User: The target is a DsrE family protein from Xanthomonadales.

Target sequence: MIMRVSVMVLGAPAESSASRLALAVLEAAWAAGAELDTVFLYHKGTYAALNRARQNDEWRRWSQLASAAGLRCVVCRTAWLSQMGAAATEIVPPFRLGGLADWLGACERSDRVLRFGSLS

Starting nanobody, numbered sequentially like the target: QVQLQESGGGLVQAGGSLRLSCAASGRTDSIDFMGWFRQAPGTEREFVAAIDLELGFTYYADSVKGRFTISIDKAKNTVYLQMNSLKPEDTAVYYCAALGRPSPVALRLYWGQGTQVTVSS

Folding the sequences together gives this model.
């Protein structure tokens, strides 16, 4: 049985270790032979999808997981707009806008679903 | 460790209304989202609506927007789906779902047993 993994990220890269920990766990899981399904950016976690002009190591690592492991990188549209206002055009690949239906579908497909960060 | 109990299903004429309820018990202080899916015979389970229990944001499938409303009574840990202007294509078994936190990092999707909604023309 091949394990399938999805994660939710709630904390901004500048304010917490949530995205860094999520990346580390996903990279380790993929190296161990797991399938990666979805990373869902919610609340302040949506800050990880700001455009690549910020030139950080994490953006490169997300891009590698998307291209090599097929990780779906989804940003909650409602959360993005609530955090960024009308700046939706600054989302860069591999991240794409999506919704809670995408996330709940990923939860249904996955054997392990993990949350990094908190809503507070 | 979350139990979900649906109620409120039944038979209704097209154009009518129904209100579904889903009462959550167990570790209800550790639920991130609650919502509804539905499944008609011979089809895949379809997302209907959900609510974020912390922030209160609501989400709807396009097929039900403007007709269905999700709400919550946090004191009772109960989610409601008000279904108005019902159509025969809304006929399905409706399942309550909750995305809970059984441990600090893990998430788990819990399902109710389903309630039948039948809309006759």
């Amino acid at each position: 049985m091949i394990m399938r993994v999805s994660v939710m990220v709630l904390g901004a890269p500048a304010e917490s270790s949530a995205s860094r920990l999520a990346l580390a766990v996903l990279e380790a899981a993929w190296a161990a032979g797991a399938e990666l399904d979805t990373v869902f950016l919610y609340h302040k976690g949506t800050y990880a999808a700001l455009n690549r002009a910020r030139q950080n190591d994490e953006w490169r690592r997300w891009s590698q997981l998307a291209s090599a492991a097929g990780l779906r990188c989804v940003v909650c549209r409602t959360a993005w707009l609530s955090q960024m206002g009308a700046a939706a055009t600054e989302i860069v690949p591999p991240f794409r806008l999506g919704g809670l239906a995408d996330w709940l579908g990923a939860c249904e497909r996955s054997d392990r679903v993990l949350r990094f960060g908190s809503l507070s | 460790q979350v139990q979900l109990q649906e109620s409120g299903g039944g038979l209704v004429q097209a154009g009518g209304s129904l209100r579904l309820s889903c009462a959550a018990s167990g570790r209800t202080d550790s639920i991130d989202f609650m919502g509804w899916f539905r499944q008609a015979p011979g089809t895949e389970r379809e997302f209907v609506a959900a609510i974020d229990l912390e922030l209160g944001f609501t989400y709807y499938a396009d097929s039900v927007k403007g007709r269905f409303t999700i709400s919550i009574d946090k004191a009772k840990n109960t989610v409601y789906l008000q279904m108005n202007s019902l159509k025969p294509e809304d006929t399905a078994v409706y399942y309550c779902a909750a995305l809970g936190r059984p441990s600090p990092v893990a998430l788990r999707l819990y399902w109710g047993q389903g309630t039948q909604v039948t809309v006759s023309s």

Model: All structures and outcomes here come from computation, not from measurement.

User: For the first trial, would I regret ordering the binder's Leu99 to Asn?

Model: Probably; predicted binding gets much worse. Leu99, in CDR3, rests against the target's helix at Trp103, Leu104 and Cys107. The variant has no reliable pose, so I can only infer that this parent depends on that nonpolar contact.

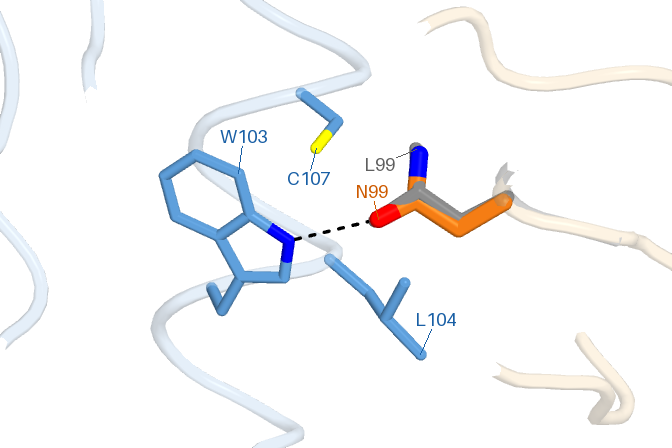
Leu99 to Asn beside the target's Trp103, Leu104 and Cys107, with the old side chain gray, the new one orange and the target's residues blue. Throughout, dashed lines are the polar contacts of just the one model drawn; only those that persist from model to model count as bonds in the text.

User: Tag Asp32 to Leu, Leu99 to Asn and Ala106 to Leu together: better, worse or tie?

Model: Worse, by prediction. In CDR1, Leu32 gives up the aspartate's salt bridge to the target's Arg115. Asn99 hydrogen-bonds to the target's Trp103 and Leu106 meets its Leu114, but the binder's Val105 loses the target's Phe116. No single swap can be blamed, and the start remains the parent.

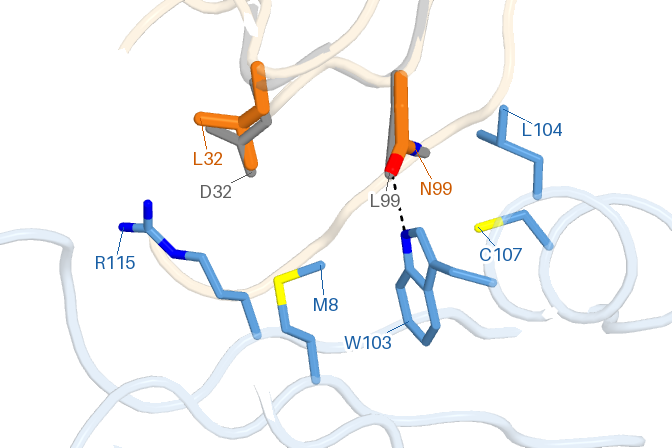
Leu99 to Asn and Asp32 to Leu, with the target's Trp103, Leu104 and Arg115.

User: Is the binder improved by Phe33 to Tyr with Leu99 to Asn?

Model: It appears not; predicted binding worsens sharply. The parent's Phe33, in CDR1, lies against the target's Tyr42 and Leu100. The variant cannot be placed with confidence, so the added hydroxyl does not rescue Asn99 here.

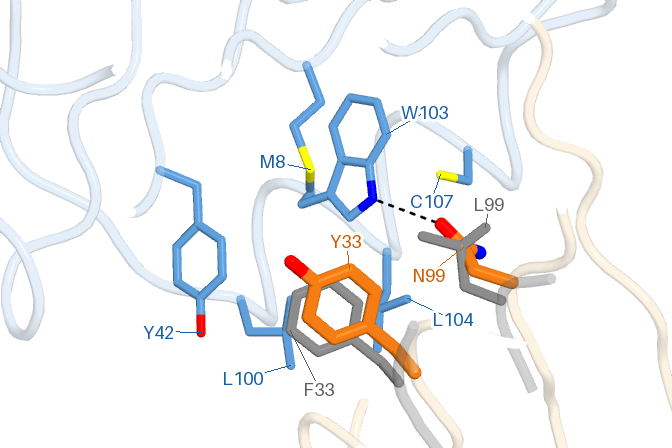
Phe33 to Tyr and Leu99 to Asn, with the target's Tyr42, Leu100 and Trp103.

User: Should Phe33 to Ser with Leu99 to Trp keep, gain or lose binding?

Model: It is likely to lose a great deal. Serine removes the ring facing the target's Tyr42 and Leu100, while tryptophan may crowd its Trp103 and Leu104. Without a trustworthy pose, both explanations are guesses.

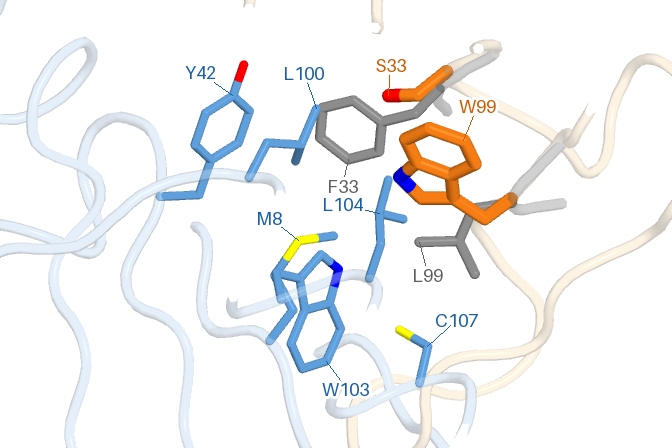
Leu99 to Trp and Phe33 to Ser, overlaid on the parent's pose near the target's Tyr42, Leu100 and Trp103.

User: Is Asp32 to Ile with Phe57 to Trp expected to enhance or reduce affinity?

Model: Expected to enhance it. In CDR2, Phe57 lies against only the target's Thr78, whereas the larger Trp57 also covers Tyr42, Ala79 and Ser82. Ile32 drops the salt bridge to the target's Arg115, but the binder's Glu54 forms one instead. The broader packing plausibly helps, though neither swap is tested alone. Both enter the parent.

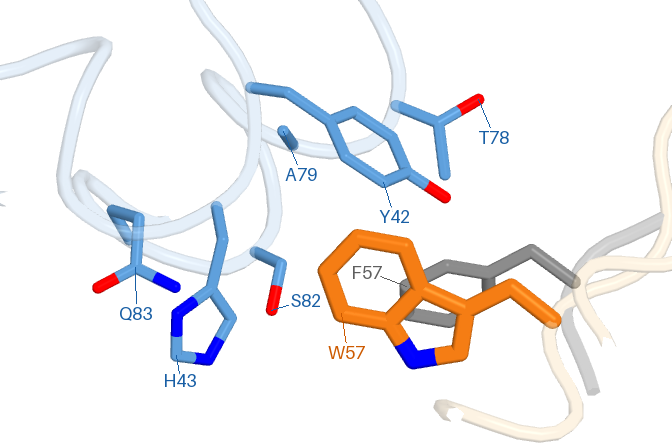
Phe57 to Trp, with the target's Tyr42, Thr78, Ala79 and Ser82.

User: Would I regret ordering Phe33 to Tyr with Ala106 to Leu?

Model: Probably; modelled binding falls steeply. Tyr33 touches the target's Met8, Tyr42 and Leu100 just as phenylalanine does, with no new hydrogen bond. Leu106, in CDR3, only grazes the target around Val113 and Leu114. These contacts don't explain so large a loss.

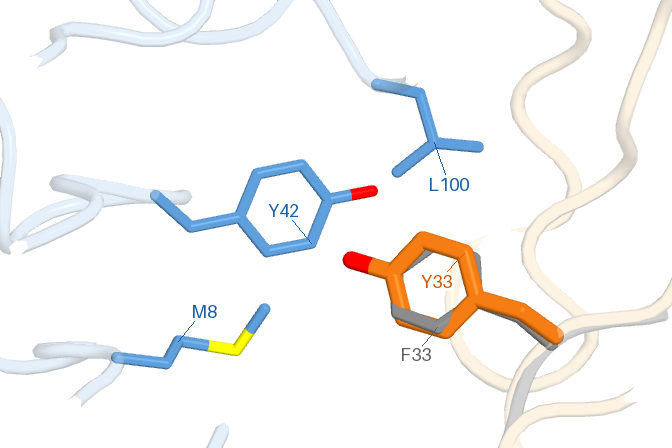
Phe33 to Tyr, with the target's Met8, Tyr42 and Leu100.

User: Better, worse or tie for Ile32 to Leu, Phe33 to Tyr and Pro102 to Leu?

Model: Better, as predicted. This time Tyr33 hydrogen-bonds to the target's Arg115, keeping Met8 and Leu100 though leaving Tyr42. The binder's residue 32 still only brushes that arginine, and its residue 102, in CDR3, has no lasting contact either way. The new bond may help, as may a change in loop shape. All three swaps carry forward.

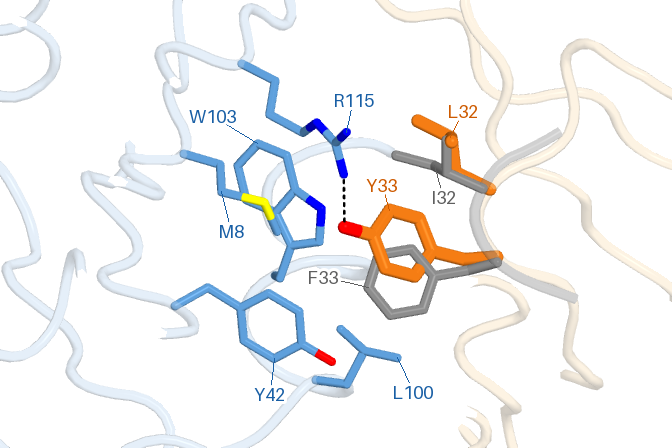
Phe33 to Tyr and Ile32 to Leu, with the target's Met8, Leu100 and Arg115.

User: Is this parent improved by Leu99 to Asn alone?

Model: It appears so in the prediction. Asn99 gives up the target's Cys107 but keeps Leu104 and hydrogen-bonds to Trp103. The binder's Tyr33 also settles against the target's Tyr42 and Trp103, perhaps using the room freed. The same swap is heavily penalized in the starting design, so its value depends on the earlier changes. Asn99 joins the parent.

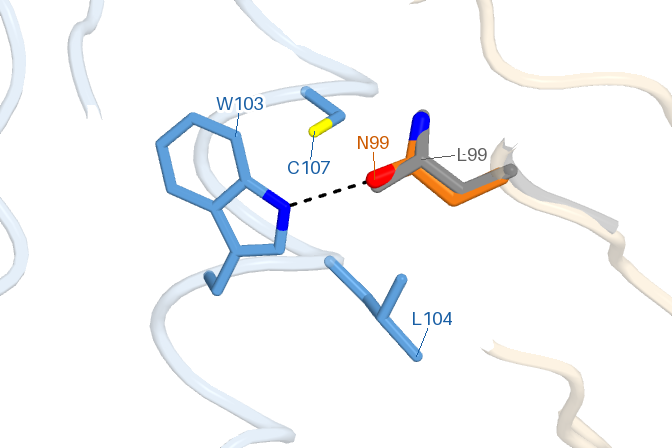
Leu99 to Asn, with the target's Trp103, Leu104 and Cys107.

User: Do Leu55 to Trp, Pro104 to Thr and Leu109 to Phe keep, gain or lose binding?

Model: They are likely to lose much of it. Leu55, in CDR2, fits against the target's Tyr42, His43 and Leu119, while tryptophan retains only His43. In CDR3, Phe109 reaches the target's Leu104 as Asn99 loses it, and Thr104 stays marginal. The larger rings may disrupt a close fit, but their effects cannot be separated.

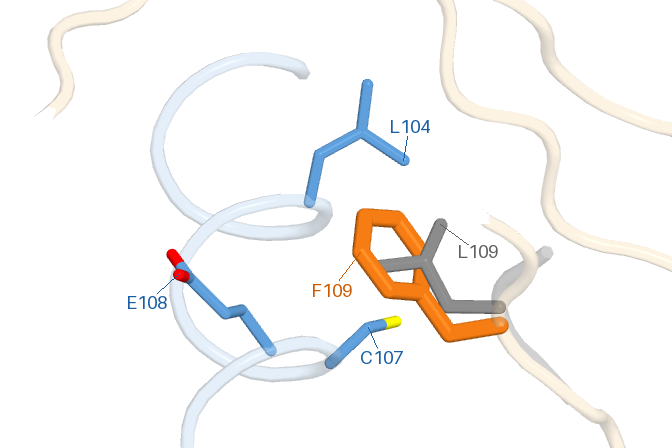
Leu109 to Phe, with the target's Leu104, Cys107 and Glu108.

User: Should Tyr33 to Phe with Ala106 to Leu enhance or reduce affinity?

Model: Expected to reduce it. Phe33 keeps the ring contacts but cannot hydrogen-bond to the target's Arg115, and the binder's Glu54 loses its salt bridge there too. Leu106 again hardly reaches the target, offering little in return.

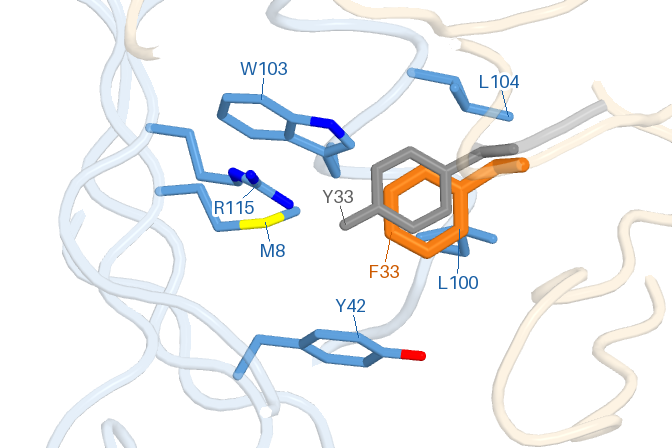
Tyr33 to Phe, with the target's Met8, Tyr42, Trp103 and Arg115.

User: Would I regret ordering Tyr33 to Arg, Leu55 to Tyr and Leu109 to Gln?

Model: Probably; computed binding is far worse, and no dependable pose emerges. Arg33 would bring positive charge near the target's Arg115, Tyr55 adds bulk by its Tyr42, and Gln109 replaces a nonpolar contact with its Cys107. Any of these could be responsible.

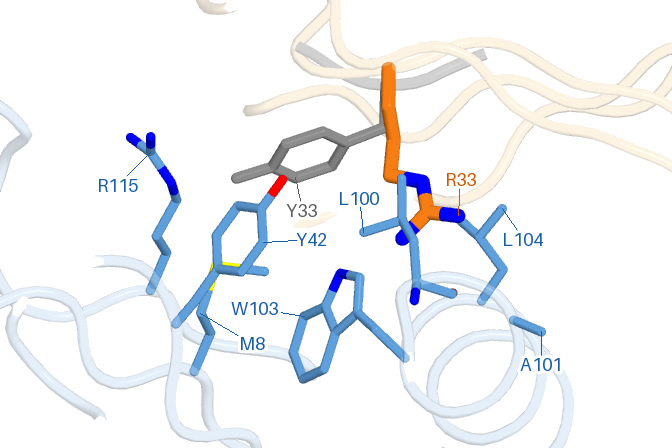
Tyr33 to Arg, overlaid on the parent's pose near the target's Tyr42, Leu100 and Arg115.

User: How would you tag Tyr33 to Phe with Ser103 to Thr?

Model: Worse, according to the prediction. The binder's residue 103, in CDR3, makes no stable contact as serine or threonine. The target's Arg115 again loses both Tyr33's hydrogen bond and Glu54's salt bridge, pointing toward the missing hydroxyl.

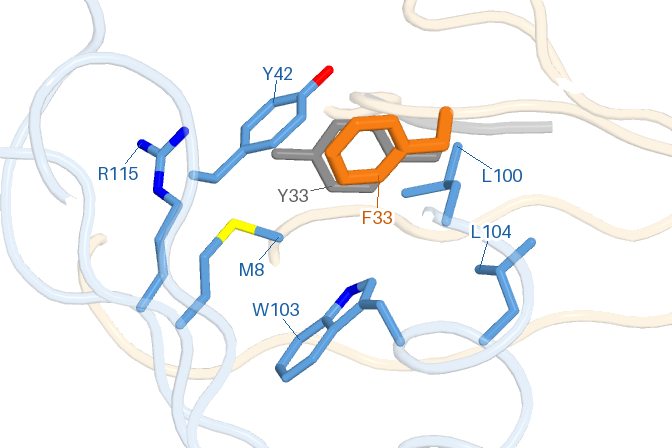
Tyr33 to Phe, with the target's Tyr42, Leu100 and Arg115.

User: Is the binder improved by Tyr33 to Phe on its own?

Model: It appears not; predicted binding worsens. This isolates the hydroxyl. The ring still meets the target's Met8, Tyr42, Leu100 and Trp103, yet both polar links to Arg115 vanish. I infer that, in this parent, Tyr33 holds the arginine where the binder's Glu54 can pair with it.

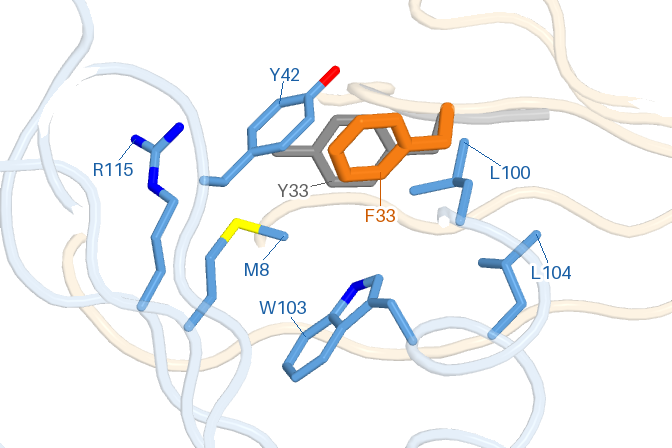
Tyr33 to Phe, with the target's Met8, Tyr42, Leu100, Trp103 and Arg115.

User: Will Leu32 to Arg, Tyr59 to Phe and Arg108 to Lys keep, gain or lose binding?

Model: A large loss is likely. Phe59, in CDR2, still packs on the target's Cys76, Thr78 and Leu100 but forfeits the hydrogen bond to Tyr42. Arg32 shifts from the target's Arg115 to Leu119, perhaps repelled, and the binder's Tyr33 and Glu54 lose their bonds to Arg115. Lys108, in CDR3, makes no persistent contact. Either polar site could account for the drop.

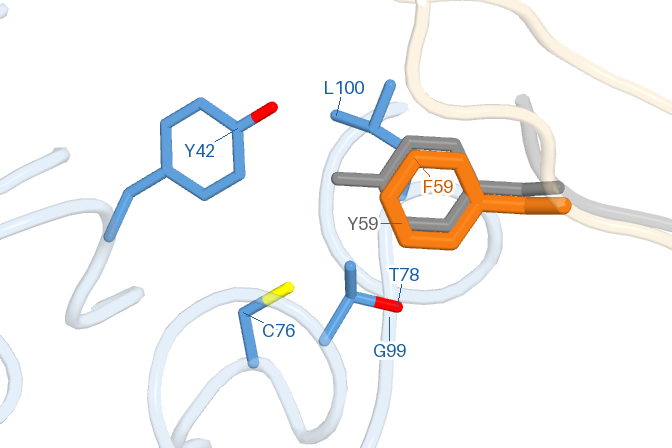
Tyr59 to Phe, with the target's Tyr42, Cys76, Thr78 and Leu100.

User: Is Ala50 to Val expected to enhance or reduce affinity?

Model: Expected to reduce it. Ala50, in CDR2, just skims the target's Leu100 and Leu104. Valine presses on both, but the binder's Trp57 loses the target's Ser82. The branched side chain may nudge the surfaces apart, so added contact need not mean a better fit.

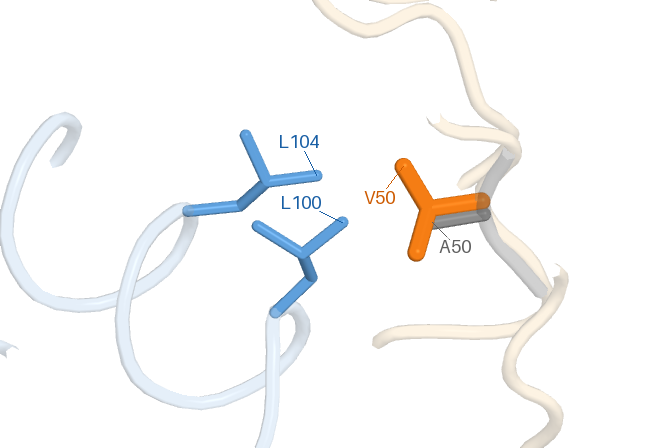
Ala50 to Val, with the target's Leu100 and Leu104.

User: Would I regret ordering Tyr59 to Gln, Arg101 to Glu and Leu107 to Glu?

Model: Probably; predicted binding is much worse. Both CDR3 glutamates form salt bridges with the target's Arg115, and one replaces a like-charge pairing. However, Glu107 loses the target's Trp103, and the binder's Tyr33 loses its bond to Arg115. Gln59 bonds to the target's backbone at Leu100 and Ala101, abandoning Tyr42, Cys76 and Thr78. The new charge pairs apparently cannot repay those losses.

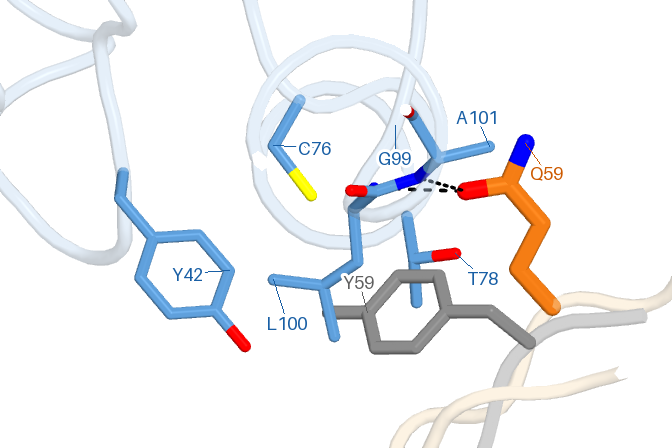
Tyr59 to Gln, with the target's Tyr42, Thr78, Leu100 and Ala101.

User: And the tag for Leu32 to Met?

Model: Worse, in the model. By now Leu32 lies against the target's Arg115, and the more flexible methionine does the same. The contacts don't explain the difference.

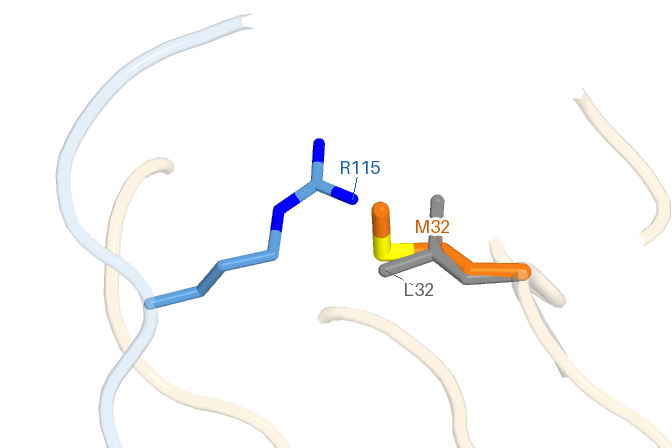
Leu32 to Met, with the target's Arg115.

User: Which design comes out best?

Model: The parent from trial 8, predicted to bind far better than the start and with a confidently modelled interface. It carries Asp32 to Leu, Phe33 to Tyr, Phe57 to Trp, Leu99 to Asn and Pro102 to Leu.

Its sequence: QVQLQESGGGLVQAGGSLRLSCAASGRTDSILYMGWFRQAPGTEREFVAAIDLELGWTYYADSVKGRFTISIDKAKNTVYLQMNSLKPEDTAVYYCAANGRLSPVALRLYWGQGTQVTVSS

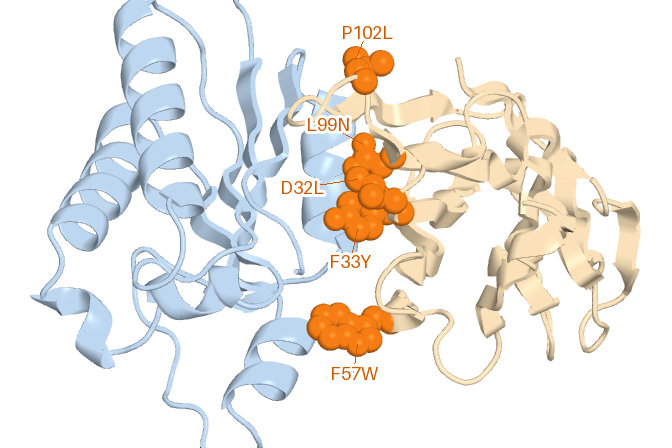
The final complex, with the target pale blue, the binder pale orange and side chains that differ from the start as orange spheres.

User: What does this target want from a binder?

Model: The predictions favor aromatic rings around the target's Tyr42 and Leu100, with well-placed polar groups. On the binder, that means Trp57 for broad coverage, Tyr59 bonding to the target's Tyr42, and Tyr33 joining Glu54 to hold the target's Arg115. Leucine suits binder position 32, and asparagine suits 99, but only alongside the other retained swaps.

The favored design also keeps the binder's Asp52 and Leu55 against the target's Tyr42, and the backbones of its Val105 and Leu107 bonded to the target's Arg115 and Val113. Its Phe37, Arg45, Phe47, Leu109 and Trp111 cover the target's helix from Ala101 to Glu108. None of these is tested alone.

The predictions argue against removing Tyr33's hydroxyl, enlarging Ala50 to valine or putting methionine at 32. Less certainly, since the swaps come in groups, they discourage bulkier residues at binder positions 55 and 106, positive charge near the target's Arg115, and trading established packing for extra salt bridges.